The target was bile acid 7-alpha dehydratase from Mycobacteriales, possibly a single domain of the protein. Its site combined a largely hydrophobic patch of strand residues with neighbouring helices and loops, dotted with histidines and acidic side chains.

Target sequence: MILMRADQAPGGTGRAKTGCMERPTPETLVDIHEITELKYRYARTLDNKLWDAFADTLTEDVEATYGTAVHGAPLEFTSRAGVVEYMRSSLTTDITSVHTMTHPEIHVSGDTATGSWAMSDVVIVPAHSVLITGTSYYTDRYRRDADGTWRISHISYYRLYEAVQNTKDIGFNLIANRWSQ

Starting design, a 64-residue minibinder: GKVLSKEELKKLYREFLERVKKKLGDKDMVDYANFSVPFLPNYGFSKEERKEIFEEVLKEFLKE

Co-folded model of the target and the binder:
Amino acid sequence: MILMRADQAPGGTGRAKTGCMERPTPETLVDIHEITELKYRYARTLDNKLWDAFADTLTEDVEATYGTAVHGAPLEFTSRAGVVEYMRSSLTTDITSVHTMTHPEIHVSGDTATGSWAMSDVVIVPAHSVLITGTSYYTDRYRRDADGTWRISHISYYRLYEAVQNTKDIGFNLIANRWSQ
Amino acid sequence: GKVLSKEELKKLYREFLERVKKKLGDKDMVDYANFSVPFLPNYGFSKEERKEIFEEVLKEFLKE
Repeated sequence: MILMRADQAPGGTGRAKTGCMERPTPETLVDIHEITELKYRYARTLDNKLWDAFADTLTEDVEATYGTAVHGAPLEFTSRAGVVEYMRSSLTTDITSVHTMTHPEIHVSGDTATGSWAMSDVVIVPAHSVLITGTSYYTDRYRRDADGTWRISHISYYRLYEAVQNTKDIGFNLIANRWSQ
Repeated sequence: GKVLSKEELKKLYREFLERVKKKLGDKDMVDYANFSVPFLPNYGFSKEERKEIFEEVLKEFLKE
């Protein structure tokens, strides 16, 4: 019998030590909402190349891992400055990205939290005729900083898939691009 | 981050090009590889230095 879920304390239904998420309280529901908007703001500011606002979504000591297997070893960062410089230097010129974050599962414990997110992306690189699509699952950690603001303190993800297409081969006619003149 | 010599970076770029060729084939590898360089680690080189070194390696790679 696998009735160990409701659990926690000894006695009762014989549960194992709980690994279940606690029910949200009014206070943690506010935290969950703020963290949800935080992750949306991370994606929006990245896609819109708003680097100061993007930086403000991260703790100063954020740990982040980025990359795809074809690039080789993952890119690991241990500071906000490092992450921001990487993104700014990589997403230059007419590159367009859209990162769509969905399916959050967020668990708050005091001033820290964890989150799982599905993410789908499109990256369009007109200068090289590259279109990339893919899906990832993020595993995040968050921290409430000393100023009372929730920020992302850890980012890692794995890709379910990543595909590359040559836009010249598929009839992809980019007729508007915010980052082109 | 990790700092490499120029020769070590060239080796990593050759390995990267081999992976790209394996995944995409000769037709599509050049565009993808050129796009990808800014997303690779800098290893102690400026953006301009990395572009120059990568172009050198790509040219050599395509001669074979």

Nothing here was measured: the structures were computed, and each effect on binding reflects a prediction model's assessment of the interface.

Trial 1 made the substitution S36F in the binder's second helix, and it ranked about level with the starting design. Ser36 had hydrogen-bonded to the target's His71 and lain against it. Phenylalanine kept only the packing, while the binder's Phe16 and Leu40 lost touch with that histidine. The ring may simply have replaced other contacts, and it was not kept.

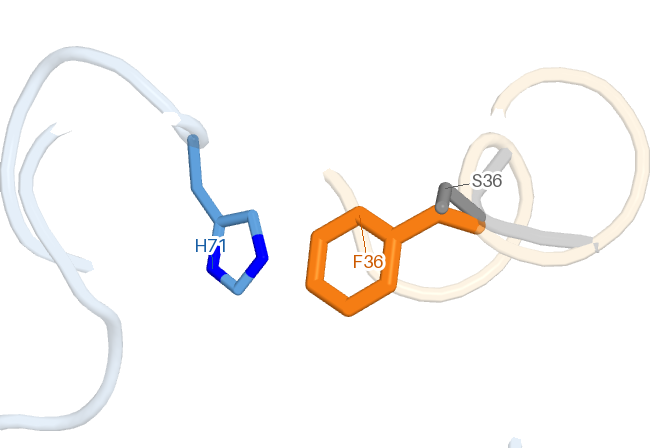
S36F beside the target's His71, with the old side chain in gray, the new one in orange and target residues in blue. These views use one predicted model apiece and draw its polar contacts as dashes; some don't hold up in repeat predictions, and the text doesn't count them.

In trial 2, P38G, also in the second helix, was predicted to strengthen binding. Pro38 had made a backbone hydrogen bond to the target's Ser90, which glycine hardly reached. Elsewhere, the binder's Phe35 gained the target's Ile95, and hydrogen bonds around the target's His71 rearranged. Removing a rigid proline may have let the helix settle differently. This became the working design.

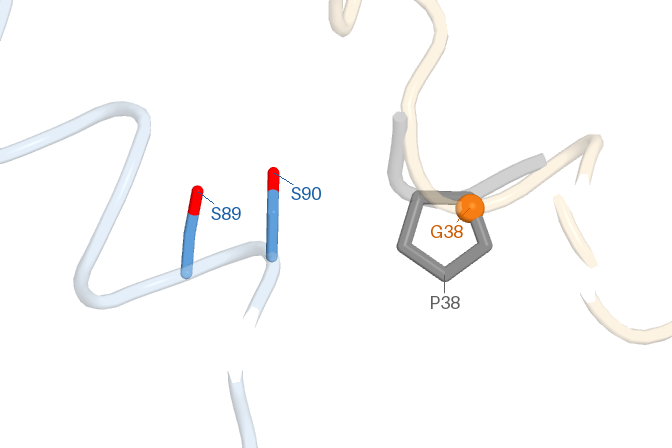
P38G near the target's Ser89 and Ser90.

Trial 3 tested D28L in the loop before the second helix, and predicted affinity decreased. Leucine removed a like-charge pairing with the target's Asp169 and rested against its Asn166, though the binder's Phe35 lost the target's Val130. Relieving repulsion was not enough, perhaps because aspartate suits the turn into a helix. Asp28 stayed.

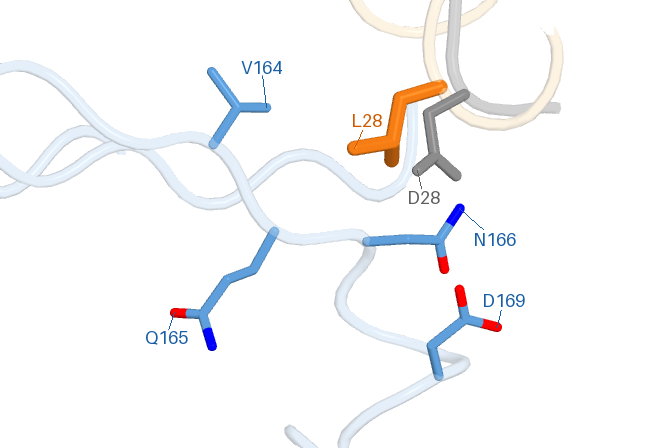
D28L with the target's Val164, Gln165, Asn166 and Asp169.

Trial 4 combined D31L and F35Y in the second helix, and the pair was predicted to stabilize the complex. Asp31 had touched the target's His128 and hydrogen-bonded to Asn166, whereas leucine lay against Val130, Val164 and Asn166, a plausible fit for a nonpolar side chain. Tyr35 retained the target's Val125, Val130 and Ile132, giving up Ile95 and His128 but reaching Val123. The binder's Tyr32 also gained a hydrogen bond to the target's Glu162. Both substitutions were carried forward, though this trial could not divide the credit.

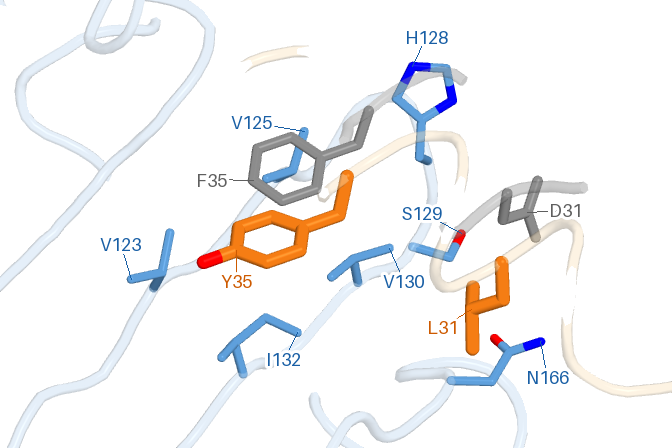
D31L and F35Y among the target's Val123, Val125, His128, Val130, Ile132 and Asn166.

Trial 5, the reversal Y35F, ranked worse than the working design. Phenylalanine still met the target's Val125, Val130 and Ile132 but missed Val123, and the binder's Leu31 slipped off the target's Val164. This isolated a benefit of tyrosine alongside Leu31. No hydrogen bond was seen for its hydroxyl, so the advantage may have come from its extra reach. Tyr35 was retained.

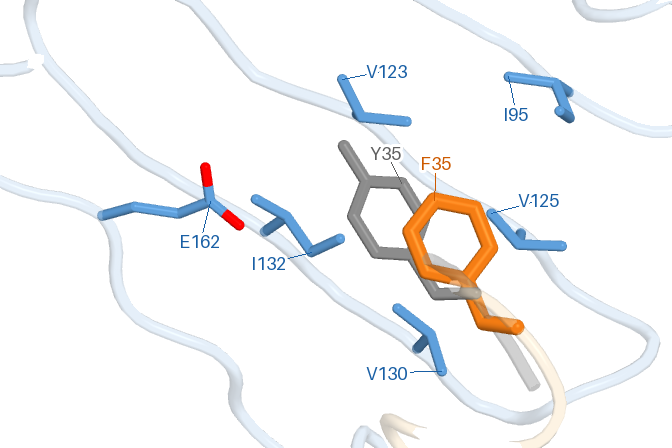
Y35F with the target's Val123, Val125, Val130 and Ile132.

Trial 6 paired F39Q, at the end of the second helix, with P41F in the following loop, and was predicted to weaken binding greatly. Phe39 had sat against the target's Ser90, Leu91 and Ile95, with a backbone hydrogen bond to Tyr86, while Pro41 had rested on Leu75. The variant could not be placed reliably on the target, so its contacts were unknown. A polar replacement for the ring, a reshaped loop or both could have been responsible. Neither substitution was kept.

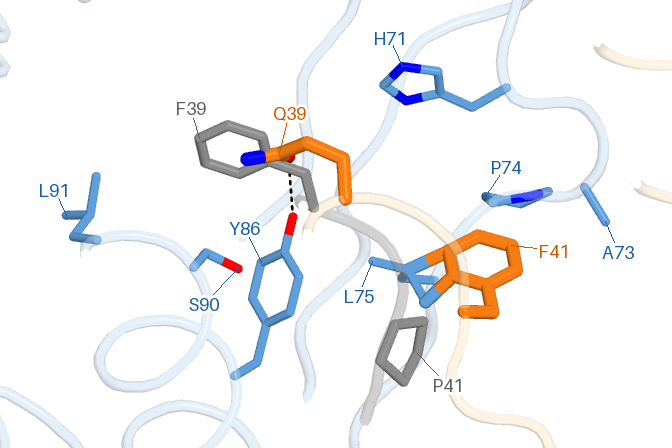
F39Q and P41F near the target's Leu75, Tyr86, Ser90 and Leu91.

With F16M and R19A in the first helix, trial 7 ranked far worse. Phe16 had covered the target's Val70 and His71, and Arg19 had lain along Val70 and Gly72 while hydrogen-bonding to the Val70 backbone. Both replacements merely grazed Val70. Farther away, the binder's Lys47 lost polar links to the target's Thr92 and Asp94. The first helix seemed to have lost much of its hold, although neither substitution could be blamed individually. Both were dropped.

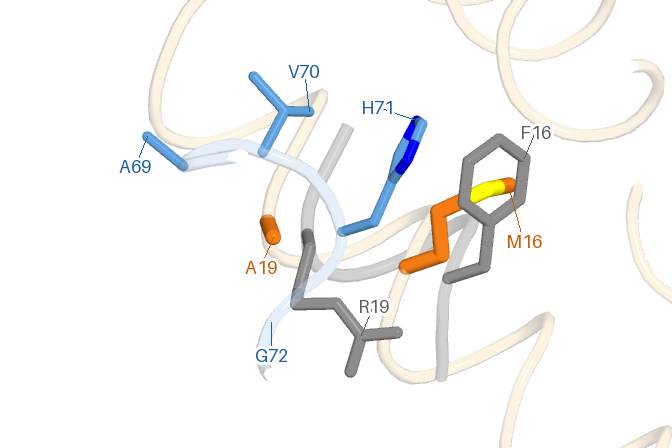
F16M and R19A beside the target's Val70, His71 and Gly72.

Trial 8 brought together V20A in the first helix and F39M in the second, and was predicted to diminish binding. Alanine scarcely reached the target's Val70, which Val20 had contacted. Methionine preserved the backbone bond to the target's Tyr86 and the contacts with Ser90 and Leu91, but lost Ile95. Nonpolar contact thus thinned in both places, and the working design stood.

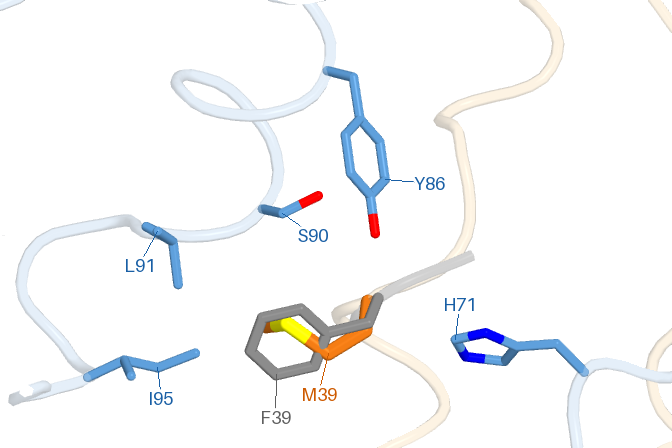
F39M with the target's Tyr86, Ser90, Leu91 and Ile95.

F39M alone, in trial 9, also ranked worse and was set aside. Methionine kept the target's Tyr86 and Ser90 but lost both Leu91 and Ile95. In this background, a flexible chain apparently filled the space less well than a flat ring, and V20A was not needed to produce a decline.

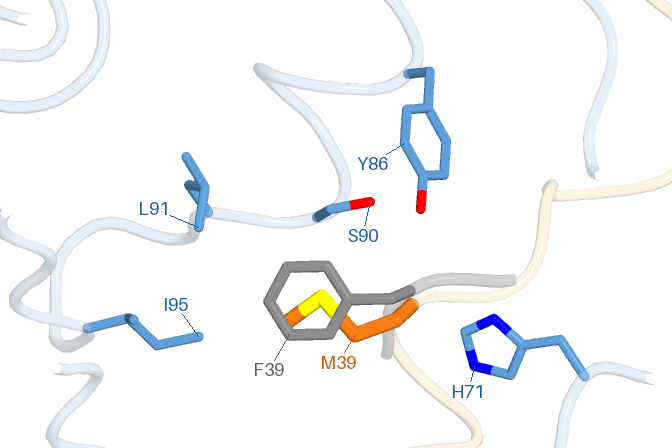
F39M near the target's Ser90, Leu91 and Ile95.

In trial 10, N34S in the second helix was predicted to destabilize the complex. Asparagine and serine both touched the target's His128, and the only contact lost was between the binder's Phe16 and the target's His71. The contacts offered no clear explanation. Asn34 remained.

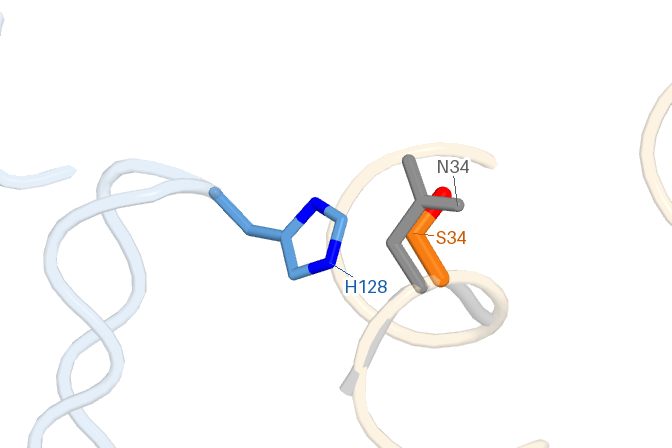
N34S next to the target's His128.

Trial 11 introduced S36A in the second helix, and predicted affinity increased. Alanine gave up serine's side-chain hydrogen bond to the target's His71 but preserved the backbone one, while the binder's Tyr35 lost the target's Val125. As the neutral S36F had suggested, the hydroxyl was dispensable. With no contact gained, alanine's preference for helices was a possible explanation. Ala36 joined the working design.

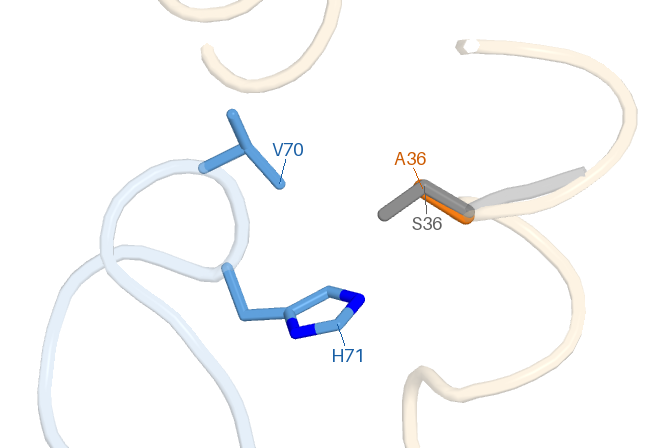
S36A beside the target's Val70 and His71.

Trial 12 repeated F39M with Ala36 in place, and predicted binding was essentially unchanged. Methionine again lost the target's Ile95 but held Tyr86, Ser90 and Leu91, and the binder's Pro41 gained a contact with Tyr86, perhaps in compensation. The cost of methionine therefore appeared to depend on its surroundings. Phe39 was kept.

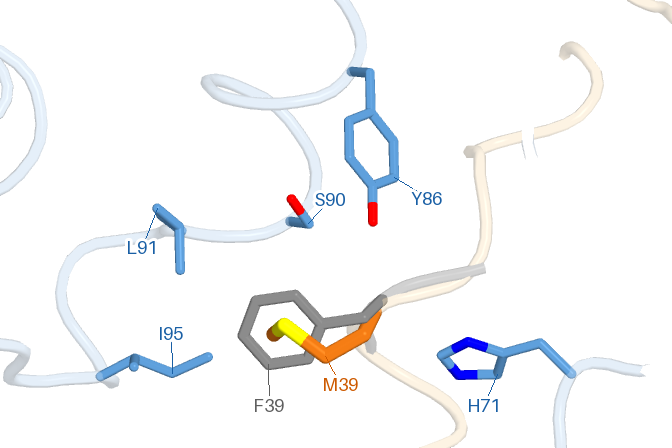
F39M among the target's His71, Tyr86, Ser90, Leu91 and Ile95.

Trial 13 revisited N34S on the same working design, and it was predicted to weaken binding. Serine still touched the target's His128, and the binder's Tyr35 even regained the target's Val125. Asparagine had now been preferred in two backgrounds, for reasons the contacts did not reveal, and it stayed.

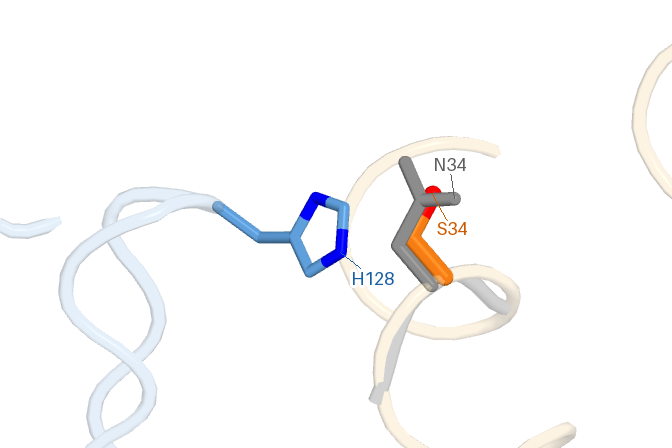
N34S with the target's His128.

Trial 14 coupled F16L in the first helix with L31M in the second, and was predicted to boost binding. Leu16 only brushed the target's Val70 and His71, while Met31 kept the contacts leucine had made with Val130, Val164 and Asn166. The binder's Leu24 gained the target's Val164, Lys27 formed a salt bridge with Asp169, and Asp28 hydrogen-bonded to Asn166. These gains may have outweighed losses elsewhere, including Tyr35's contact with the target's Val123. Both substitutions were adopted, their separate effects unresolved. Since a ring at position 16 was not essential here, R19A became the likelier cause of the decline in trial 7.

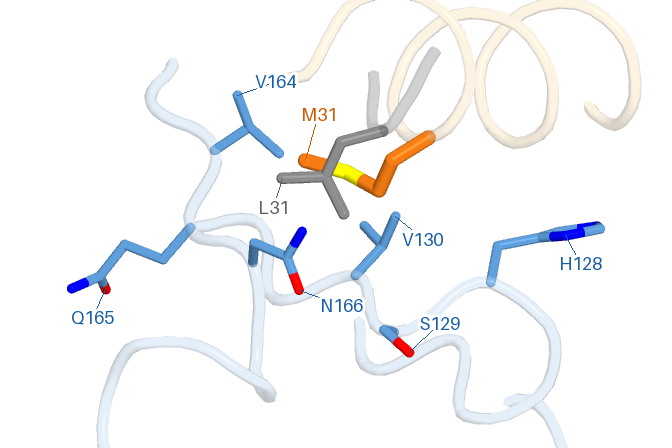
L31M against the target's Val130, Val164 and Asn166.

Trial 15 made V20Y in the first helix and F39R in the second, and predicted affinity decreased sharply. Tyr20 exchanged valine's packing on the target's Val70 for a hydrogen bond to its backbone, while the binder's Arg19 and Lys23 lost their hold on that residue. Arg39 kept the contacts with the target's Tyr86, Ser90 and Leu91, but placed a charge beside a hydrophobic side chain. Crowding at Val70, that charge or both could explain the result. The pair was discarded.

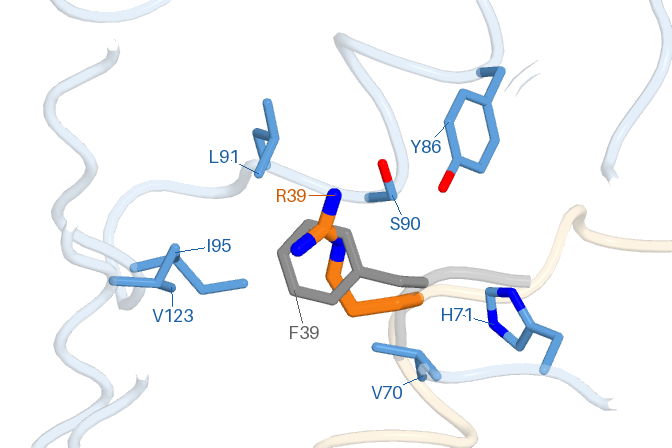
F39R with the target's Tyr86, Ser90, Leu91 and Ile95.

The best design overall came from trial 14. It differed from the start by F16L, D31M, F35Y, S36A and P38G, ranked far better, and had a confidently predicted interface.

Final design: GKVLSKEELKKLYRELLERVKKKLGDKDMVMYANYAVGFLPNYGFSKEERKEIFEEVLKEFLKE

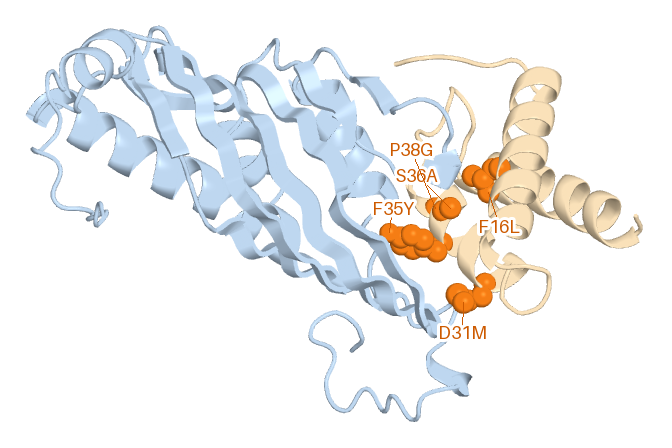
The final complex, with the target in pale blue, the binder in pale orange and side chains that differ from the start as orange spheres.

The predictions favored a binder that covered the target's hydrophobic strands with methionine or leucine at position 31 and tyrosine at 35, supported by Leu24 and by Tyr32, which also hydrogen-bonded to the target's Glu162. Phenylalanine at 39 against the target's Ser90 and Leu91 was never bettered, and Pro41 sat beside it on Leu75 and Phe77. Around the target's Val70 and His71, the favored designs kept Arg19 for its backbone hydrogen bond, a compact valine at 20 and alanine at 36, with glycine preferred to proline at 38. At the polar edge, they retained Lys27 and Asp28 facing the target's Asp169 and Asn166, and Asn34 against His128.

The predictions argued against leucine at 28, serine at 34 and a return to phenylalanine at 35. The largest predicted losses came from paired substitutions that removed Arg19 or put a polar or charged side chain at 39, so both changes warranted avoiding, although neither was tested alone.